The site on this EthD family reductase, from the Bacteroidota/Chlorobiota group, posed a mixed chemical problem. Its helices, strands and loops set hydrophobic patches among acidic side chains, a lysine and exposed backbone, so an antibody Fv had to cover the greasy surface while satisfying the polar groups beside it.

Target sequence: MVKLVAMYKTPSDIEMFEKHYFEKHMPLVDVIPGLIKSEVSKLKVLPGTESEYYMMTEMYYEDMDAFNAAMGSPEGKASARDLANFAKNRVDFFLGKVK

Starting antibody: VH: DVQLQESGPSLVKPSQTLSLTCSVTGDSITRLIWSWIRKFPGNRLEYMGFVNHYGTAYYNPSLKSRISITRDTSKNQYYLDLNSVTTEDTATYYCANKQLFYWGQGTLVTVSA VL: DIVLTQSPATLSVTPGNSVSLSCRASQSVGNFFHWYQQKSHESPRLLIKYISTRNSGIPSRFSGSGSGTDFTLSINSVETEDFGMYFCQQGATIPYTFGGGTKLEIK

Predicted starting complex, target first:
Amino acid sequence: MVKLVAMYKTPSDIEMFEKHYFEKHMPLVDVIPGLIKSEVSKLKVLPGTESEYYMMTEMYYEDMDAFNAAMGSPEGKASARDLANFAKNRVDFFLGKVK
Amino acid sequence: DVQLQESGPSLVKPSQTLSLTCSVTGDSITRLIWSWIRKFPGNRLEYMGFVNHYGTAYYNPSLKSRISITRDTSKNQYYLDLNSVTTEDTATYYCANKQLFYWGQGTLVTVSA
Amino acid sequence: DIVLTQSPATLSVTPGNSVSLSCRASQSVGNFFHWYQQKSHESPRLLIKYISTRNSGIPSRFSGSGSGTDFTLSINSVETEDFGMYFCQQGATIPYTFGGGTKLEIK
């Protein structure tokens, strides 16, 4: 199992960011072929530490082949294009292998 | 292990709303995307739609405004409502995950006067 | 909607012989293509996911192949418990769709 991790940096307007994410972006993600599950976490900074990240999304796929096919699909491309509408240059991506 | 169980009436009259419950055990419904499928007499299968972990739903356009998929996270259940049914809605209804890797046992719903 | 056309509609076979079931998609579905078995009064059982990956607990006599729009389920040395309905399914493009089924029956 593999997962795509999106780490969203703190937006300038949290209310606008969340409205777009849950009303526009998440529906685009939900229809991506091969997506097994997603988990959204709002991040809380531990006392005495700092972080530029506000929210994390973990998106699970069966394997690398399913992930690559999903990202190459029209739905995968549409979700990637939508990032510019609410998180332009404010998101980092990681690909994890679930052990 | 994830297990799914459909429940609801087996007989619904035309023009009424068909309402079904899927009870999920072995995982929280907030972690996956959950769907409804039906199988008509004659072995035709139809993917009806799904609901994500925030309650946002996708519906098959063939069902348009007649369908609603909702959930109750405190009961770990999700629901199908199909409005204005006709005899053509007679089918076995299944709950499943979005990818159709986990299936419930199915429940036959007959629409008849 | 993507139409999946299964052939043949019915396939009669003597146990011990091998068979192939065909499914054609009206457009490319990538690898989001799956095979299910359904026996009377049971829910569909996932056999093969992503064209060729056997689901857990599925005997090695089941195999899947194909690409693009043409897909095949093969059953080597059919056993009596294999008789029933077989469905192909695409999970690439919403709405997801199924083939009309192939009935595998004893000859």
């Amino acid at each position: 199992m593999v997962k795509l991790v999106a780490m969203y940096k703190t937006p300038s307007d949290i209310e606008m960011f969340e409205k777009h994410y849950f009303e526009k972006h998440m529906p685009l993600v939900d229809v991506i072929p091969g997506l097994i599950k997603s988990e959204v976490s709002k991040l809380k900074v531990l006392p005495g530490t700092e972080s530029e990240y506000y929210m994390m999304t973990e998106m699970y796929y069966e394997d690398m082949d399913a992930f690559n096919a999903a990202m190459g699909s029209p739905e995968g491309k549409a979700s990637a294009r939508d990032l510019a509408n609410f998180a332009k240059n404010r998101v980092d991506f990681f690909l994890g292998k679930v052990k | 292990d994830v297990q799914l169980q459909e429940s609801g009436p087996s007989l619904v009259k035309p023009s009424q709303t068909l309402s079904l419950t899927c009870s999920v055990t072995g995982d929280s419904i907030t972690r996956l995307i959950w769907s409804w499928i039906r199988k008509f007499p004659g072995n035709r299968l139809e993917y009806m739609g799904f609901v994500n972990h925030y309650g946002t739903a996708y519906y098959n356009p063939s069902l348009k405004s007649r369908i609603s998929i909702t959930r109750d996270t405190s009961k770990n259940q999700y629901y199908l409502d199909l409005n204005s049914v006709t005899t053509e809605d007679t089918a076995t209804y299944y709950c499943a995950n979005k990818q159709l890797f986990y299936w419930g046992q199915g429940t036959l719903v007959t629409v008849s006067a | 909607d993507i139409v999946l056309t299964q052939s043949p509609a019915t396939l009669s076979v003597t146990p011990g012989n091998s068979v192939s079931l065909s499914c054609r998609a009206s457009q490319s579905v990538g690898n989001f293509f799956h095979w299910y078995q359904q026996k009377s009064h049971e829910s569909p059982r996932l056999l093969i996911k992503y064209i060729s990956t056997r689901n857990s607990g599925i005997p090695s006599r089941f195999s899947g192949s194909g690409s693009g729009t043409d897909f095949t389920l093969s059953i080597n040395s059919v056993e009596t418990e294999d008789f029933g309905m077989y469905f192909c399914q695409q999970g690439a493009t919403i709405p997801y769709t199924f083939g009309g089924g192939t009935k595998l029956e004893i000859k």

All structures were computed, and each effect came from comparing predicted interfaces rather than from measurement. Residues are numbered sequentially along each chain, with the antibody's labelled heavy or light. Each mutant was built on the best design so far, the incumbent, and judged against it.

## Mutant 1: heavy K98W

Heavy Lys98, in CDR-H3, hydrogen-bonded to the backbone of the target's Asp30 and Ile32. Swapping it for tryptophan was likely a major setback. No reliable pose emerged, perhaps because a rigid indole could not replace a flexible amine reaching two backbone carbonyls.

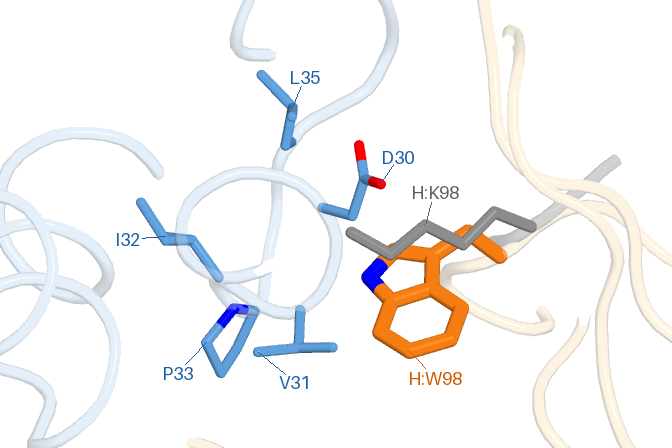
Heavy K98W near the target's Asp30 and Ile32, with the old side chain gray, the new one orange and target residues blue. In every panel, a dashed line is a polar contact in that particular model; a bond that most other predictions lack is treated as absent in the text.

## Mutant 2: heavy Y54F

Heavy Tyr54, in CDR-H2, rested against the target's Phe22, Met26 and Val40. The swap to phenylalanine appeared to leave predicted binding unchanged. The ring kept all three contacts, suggesting that the hydroxyl added little.

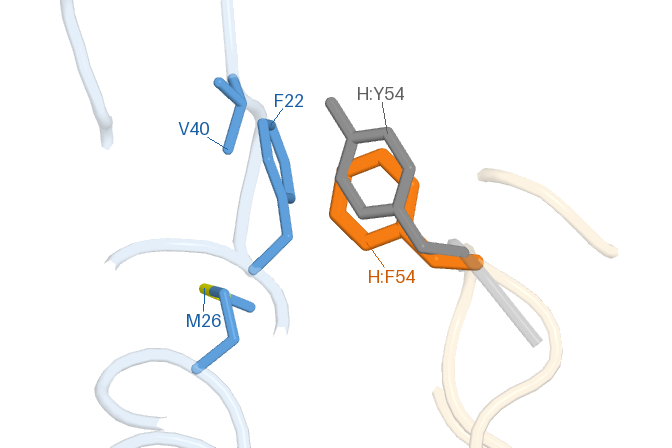
Heavy Y54F beside the target's Phe22, Met26 and Val40.

## Mutant 3: light F32V

Light Phe32, in CDR-L1, covered the target's Pro33, Gly34, Ala69 and Ala70. With valine there, modelled binding fell far below the incumbent's. The complex could not be placed with confidence; valine was probably too short to span these small loop and helix residues.

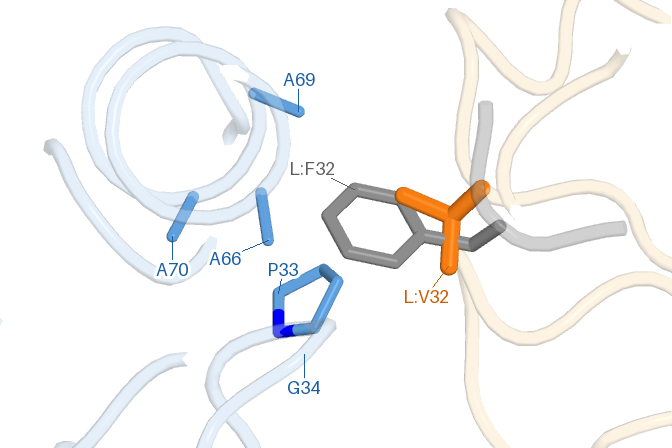
Light F32V at the target's Pro33, Gly34, Ala69 and Ala70.

## Mutant 4: light Y50F

Light Tyr50, in CDR-L2, lay against the target's Glu62 and Ala66. If tested, the phenylalanine mutant would be expected to come out level with the incumbent. Both contacts survived, and heavy Tyr58 picked up the target's Val31. This hydroxyl also seemed dispensable.

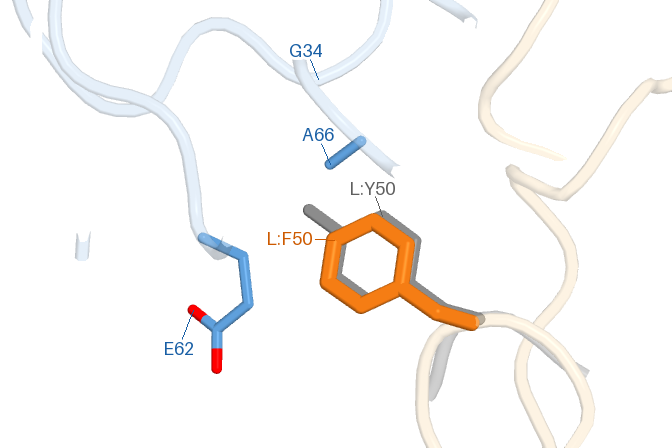
Light Y50F beside the target's Glu62 and Ala66.

## Mutant 5: light F32L

Leucine next replaced light Phe32 over the target's Pro33, Gly34, Ala69 and Ala70. The swap was likely a severe setback, and it left no dependable pose. A longer hydrophobic side chain had not sufficed, hinting that the ring's flat face mattered.

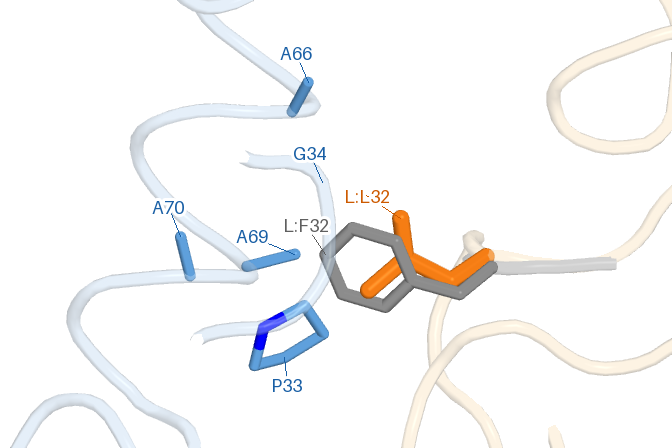
Light F32L at the target's Pro33, Gly34, Ala69 and Ala70.

## Mutant 6: heavy Y54G

Glycine removed the whole side chain of heavy Tyr54, which had touched the target's Phe22, Met26 and Val40. This appeared to have no effect on predicted binding. Heavy Gly54 made no lasting contact, while heavy His53 gained a hydrogen bond to the target's Ser38. Either the ring contributed little or its neighbour compensated.

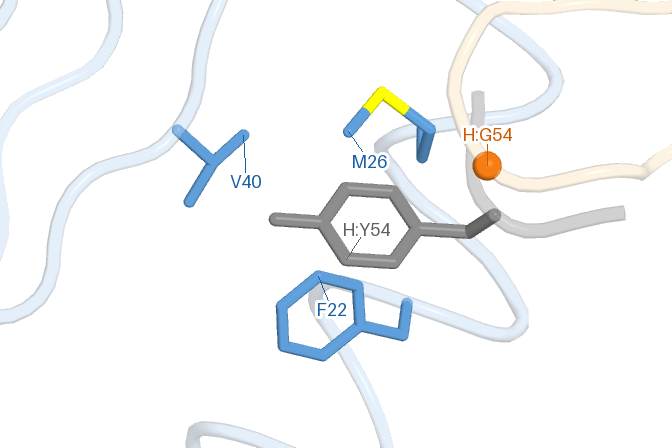
Heavy Y54G near the target's Phe22, Met26 and Val40.

## Mutant 7: light I94F

Light Ile94, in CDR-L3, touched the target's Val31. With phenylalanine in its place, computed binding stayed flat against the incumbent. The ring found no steady partner, but heavy Ile33 met the target's Lys37, heavy Tyr58 met its Pro27, and heavy Tyr54 hydrogen-bonded to its Val40 backbone. These gains may have offset the loss.

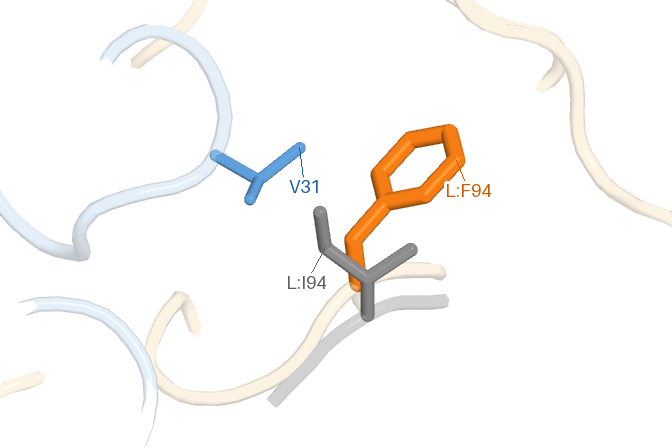
Light I94F near the target's Val31.

## Mutant 8: heavy L32I, I33T, Q99K and light F32Y

In CDR-H1, heavy Leu32 contacted the target's Ile36 and Lys37, while heavy Ile33 grazed its Asp30, Leu35 and Ile36. Heavy Gln99 touched the target's Ile36 and hydrogen-bonded to its Gly34 backbone, and light Phe32 covered its proline, glycine and alanine patch.

Together, the four swaps were predicted to finish far behind the incumbent. No credible pose remained. Adding a hydroxyl to light Phe32 may have hurt, but no single swap could be blamed.

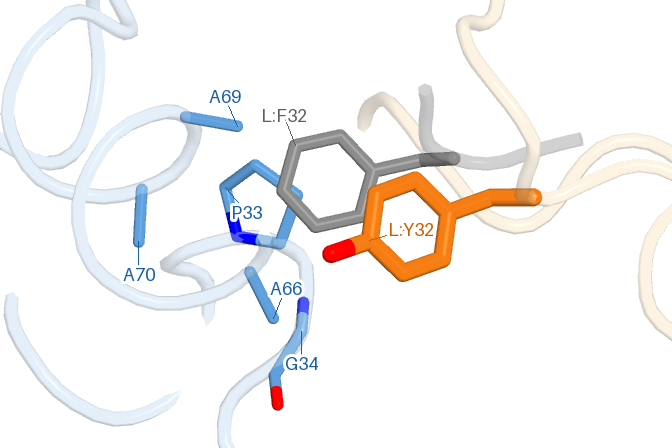
Light F32Y at the target's Pro33, Gly34, Ala69 and Ala70.

## Mutant 9: heavy Y54W

Tryptophan put a larger ring where heavy Tyr54 met the target's Phe22, Met26 and Val40. The swap was likely a wash. It kept the target's Phe22 and Val40 but lost Met26, so this position seemed to tolerate bulk without rewarding it.

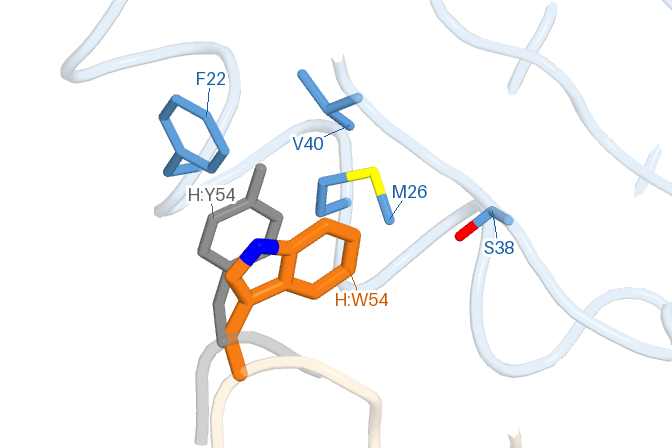
Heavy Y54W near the target's Phe22, Met26 and Val40.

## Mutant 10: light F32I

Isoleucine took the place of light Phe32 against the target's Pro33, Gly34, Ala69 and Ala70. It appeared to impair predicted binding severely. As with valine and leucine, the pose became uncertain, strengthening the inference that branched side chains could not cover this patch as phenylalanine did.

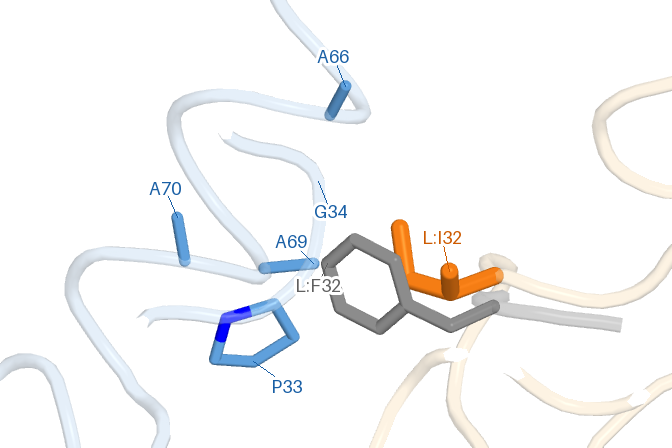
Light F32I at the target's Pro33, Gly34, Ala69 and Ala70.

## Mutant 11: light K49N

Light Lys49, a framework residue, leaned on the target's Glu62 and formed a salt bridge with it. With asparagine there, modelled binding dropped below the incumbent's.

Light Asn49 still hydrogen-bonded to the glutamate. Heavy Tyr54 and Lys98 gained hydrogen bonds to the target's backbone at Val40 and Leu35, respectively, and heavy Tyr58 reached its Val31. Those additions apparently could not repay the lost charge pair.

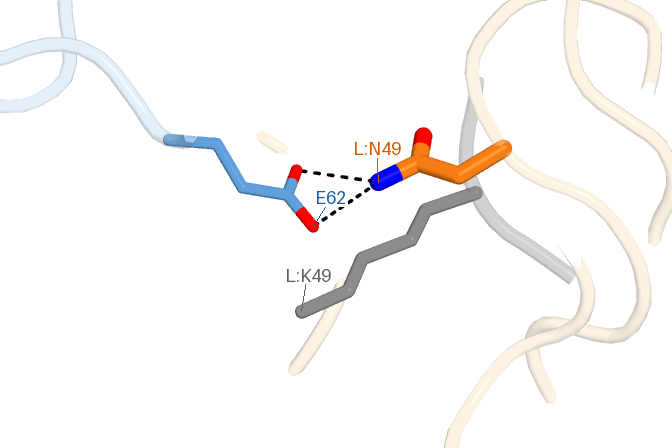
Light K49N facing the target's Glu62.

## Mutant 12: heavy F50S, T56K and light F32W, Y96K

In CDR-H2, heavy Phe50 pressed on the target's Asp30 and heavy Thr56 brushed its Pro27. Light Phe32 covered its usual patch, and light Tyr96, in CDR-L3, skimmed the target's Val31.

If tested, this mutant would be expected to trail the incumbent badly. No trustworthy pose was found. Two lost rings, two added charges and an enlarged ring offered too many possible causes to separate.

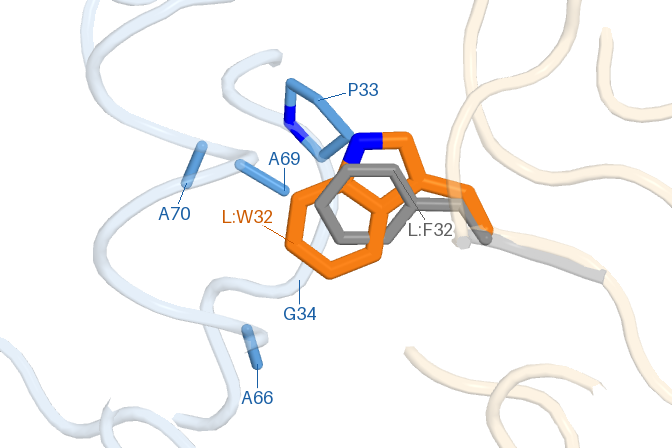
Light F32W laid onto the earlier design's pose, beside the target's Pro33, Gly34, Ala69 and Ala70.

## Mutant 13: heavy R31S

Heavy Arg31, in CDR-H1, formed a salt bridge with the target's Glu39 but also sat near its positively charged Lys37. The swap to serine was likely an improvement, and this mutant became the incumbent.

Heavy Ser31 nestled against the glutamate and hydrogen-bonded to it. A small neutral donor probably kept a useful interaction while relieving repulsion. A salt bridge has to be judged together with the charges around it.

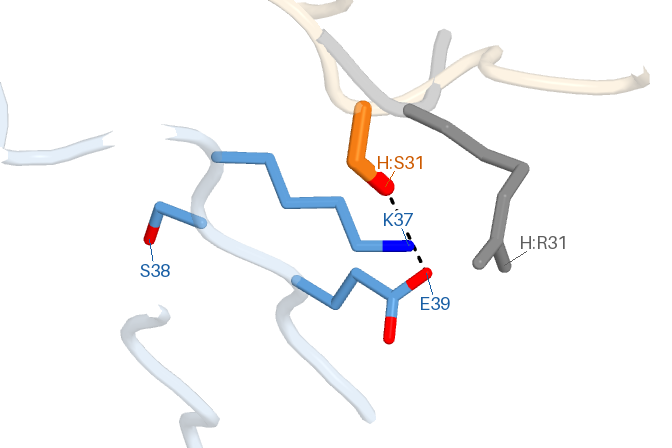
Heavy R31S beside the target's Lys37, Ser38 and Glu39.

## Mutant 14: heavy I33F, Y54F, K98V and light T93Y

In the new incumbent, heavy Ile33 touched the target's Asp30, and heavy Tyr54 contacted its Met26 and Val40, hydrogen-bonding to the latter's backbone. Heavy Lys98 held the target's backbone at Asp30 and Ile32, while light Thr93, in CDR-L3, grazed its Glu75.

The four swaps appeared to weaken predicted binding greatly, leaving no convincing pose. Given the result with heavy K98W, losing the lysine was a plausible cause, though it was not isolated here.

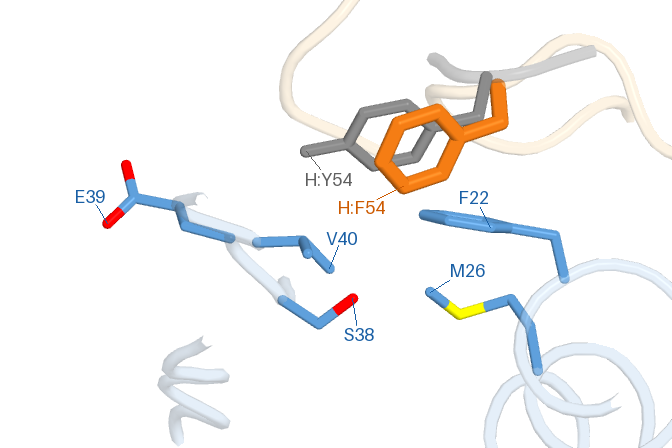
Heavy Y54F near the target's Phe22, Met26 and Val40.

## Mutant 15: heavy Y54D

Aspartate replaced heavy Tyr54, which lay on the target's Met26 and Val40 and bonded to its Val40 backbone. Computed binding fell far below the incumbent's.

Heavy Asp54 only brushed the target's Phe22. Since glycine had been tolerated in the starting design, lost packing alone was an unlikely explanation. More probably, a negative charge was costly beside a hydrophobic patch and the target's Glu39.

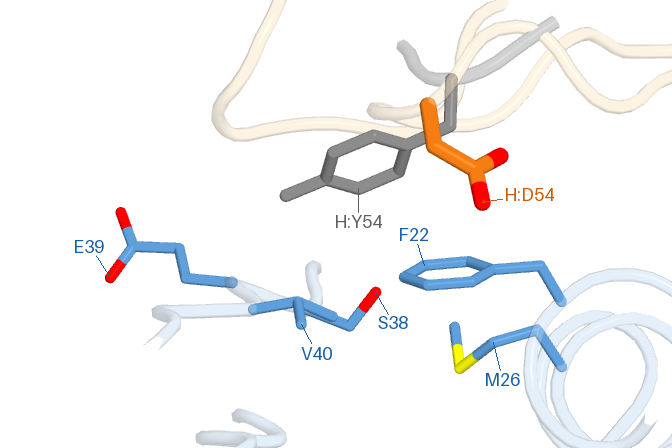
Heavy Y54D near the target's Phe22, Met26, Glu39 and Val40.

## Mutant 16: light N31I

Light Asn31, in CDR-L1, made only glancing contact with the target's Asp65 and Ala69. The isoleucine mutant was predicted to come out far ahead of the incumbent, and replaced it, keeping heavy R31S.

Light Ile31 settled onto the target's Ala66 and Ala69. Alanine methyl groups offer an amide nothing to hydrogen-bond with, so a hydrophobic side chain probably suited this helix face much better.

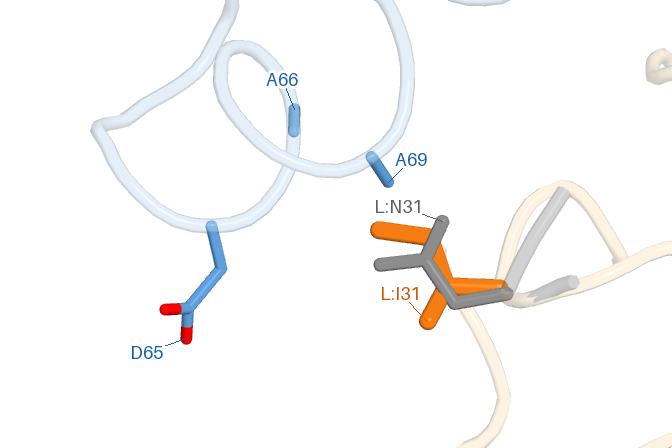
Light N31I beside the target's Asp65, Ala66 and Ala69.

## Mutant 17: heavy L32Y, I33F, Y54L and light I94V

Heavy Leu32 now touched the target's Lys37, and heavy Ile33 skimmed its Asp30 and Leu35. Heavy Tyr54 contacted the target's Phe22, Met26 and Val40, with its backbone hydrogen bond, and light Ile94 met the target's Val31. Together, the four swaps were likely an improvement, and all were kept.

Heavy Tyr32 lay along the target's Ile36 and Lys37, and heavy Phe33 spread over its Asp30, Leu35, Lys37 and Ser38. Heavy Leu54 retained only the target's Phe22, while light Val94 kept its Val31. Heavy His53 gained the target's Met26 and Ser38, and heavy Thr56 moved from its Pro27 to Met26. Light Ile31 and Tyr50 both lost the target's Ala66. Broader coverage by the CDR-H1 rings may have outweighed the losses, but no swap could be credited alone.

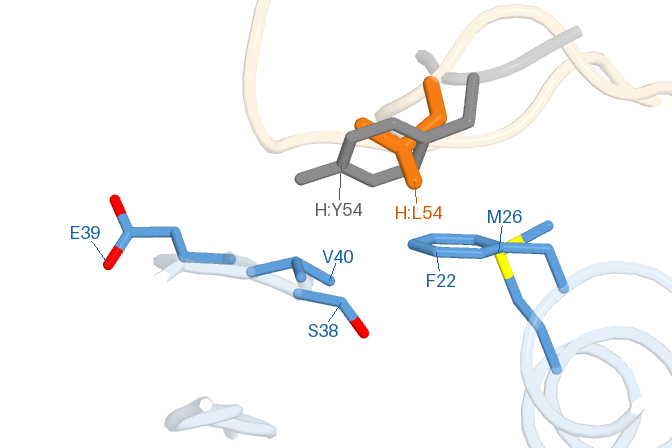
Heavy Y54L near the target's Phe22, Met26 and Val40.

## The resulting design

Mutant 17 was the best overall, carrying heavy R31S, L32Y, I33F and Y54L with light N31I and I94V. Its interface was modelled with confidence, and its predicted binding far exceeded that of the starting antibody.

Final sequence: VH: DVQLQESGPSLVKPSQTLSLTCSVTGDSITSYFWSWIRKFPGNRLEYMGFVNHLGTAYYNPSLKSRISITRDTSKNQYYLDLNSVTTEDTATYYCANKQLFYWGQGTLVTVSA VL: DIVLTQSPATLSVTPGNSVSLSCRASQSVGIFFHWYQQKSHESPRLLIKYISTRNSGIPSRFSGSGSGTDFTLSINSVETEDFGMYFCQQGATVPYTFGGGTKLEIK

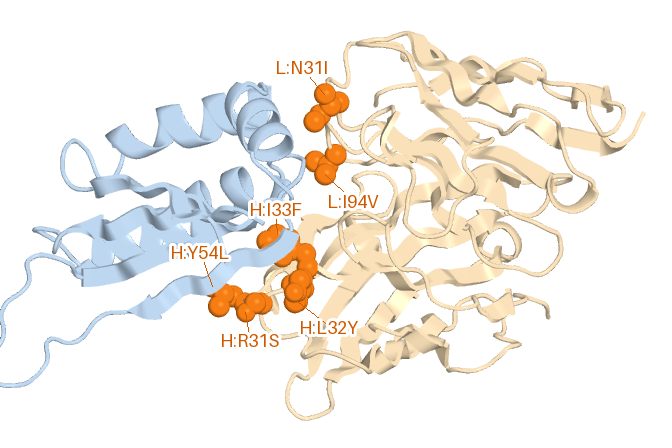
The whole final complex, with the target pale blue, the antibody pale orange and side chains that differ from the start as orange spheres.

The predictions favored three anchors: light Phe32 over the target's Pro33, Gly34, Ala69 and Ala70, heavy Lys98 at its Asp30 and Ile32 backbone, and light Lys49 paired with its Glu62. They also favored a hydrophobic residue at light 31 against the target's alanines and a small neutral donor at heavy 31 beside its Glu39. Aromatic rings at heavy 32 and 33 were supported only as part of a combination, while heavy 54 and light 94 accepted varied uncharged side chains.

The choices to avoid, by the same predictions, were branched aliphatic residues at light 32, losing either anchoring lysine, a positive charge beside the target's Lys37, and an acid at heavy 54.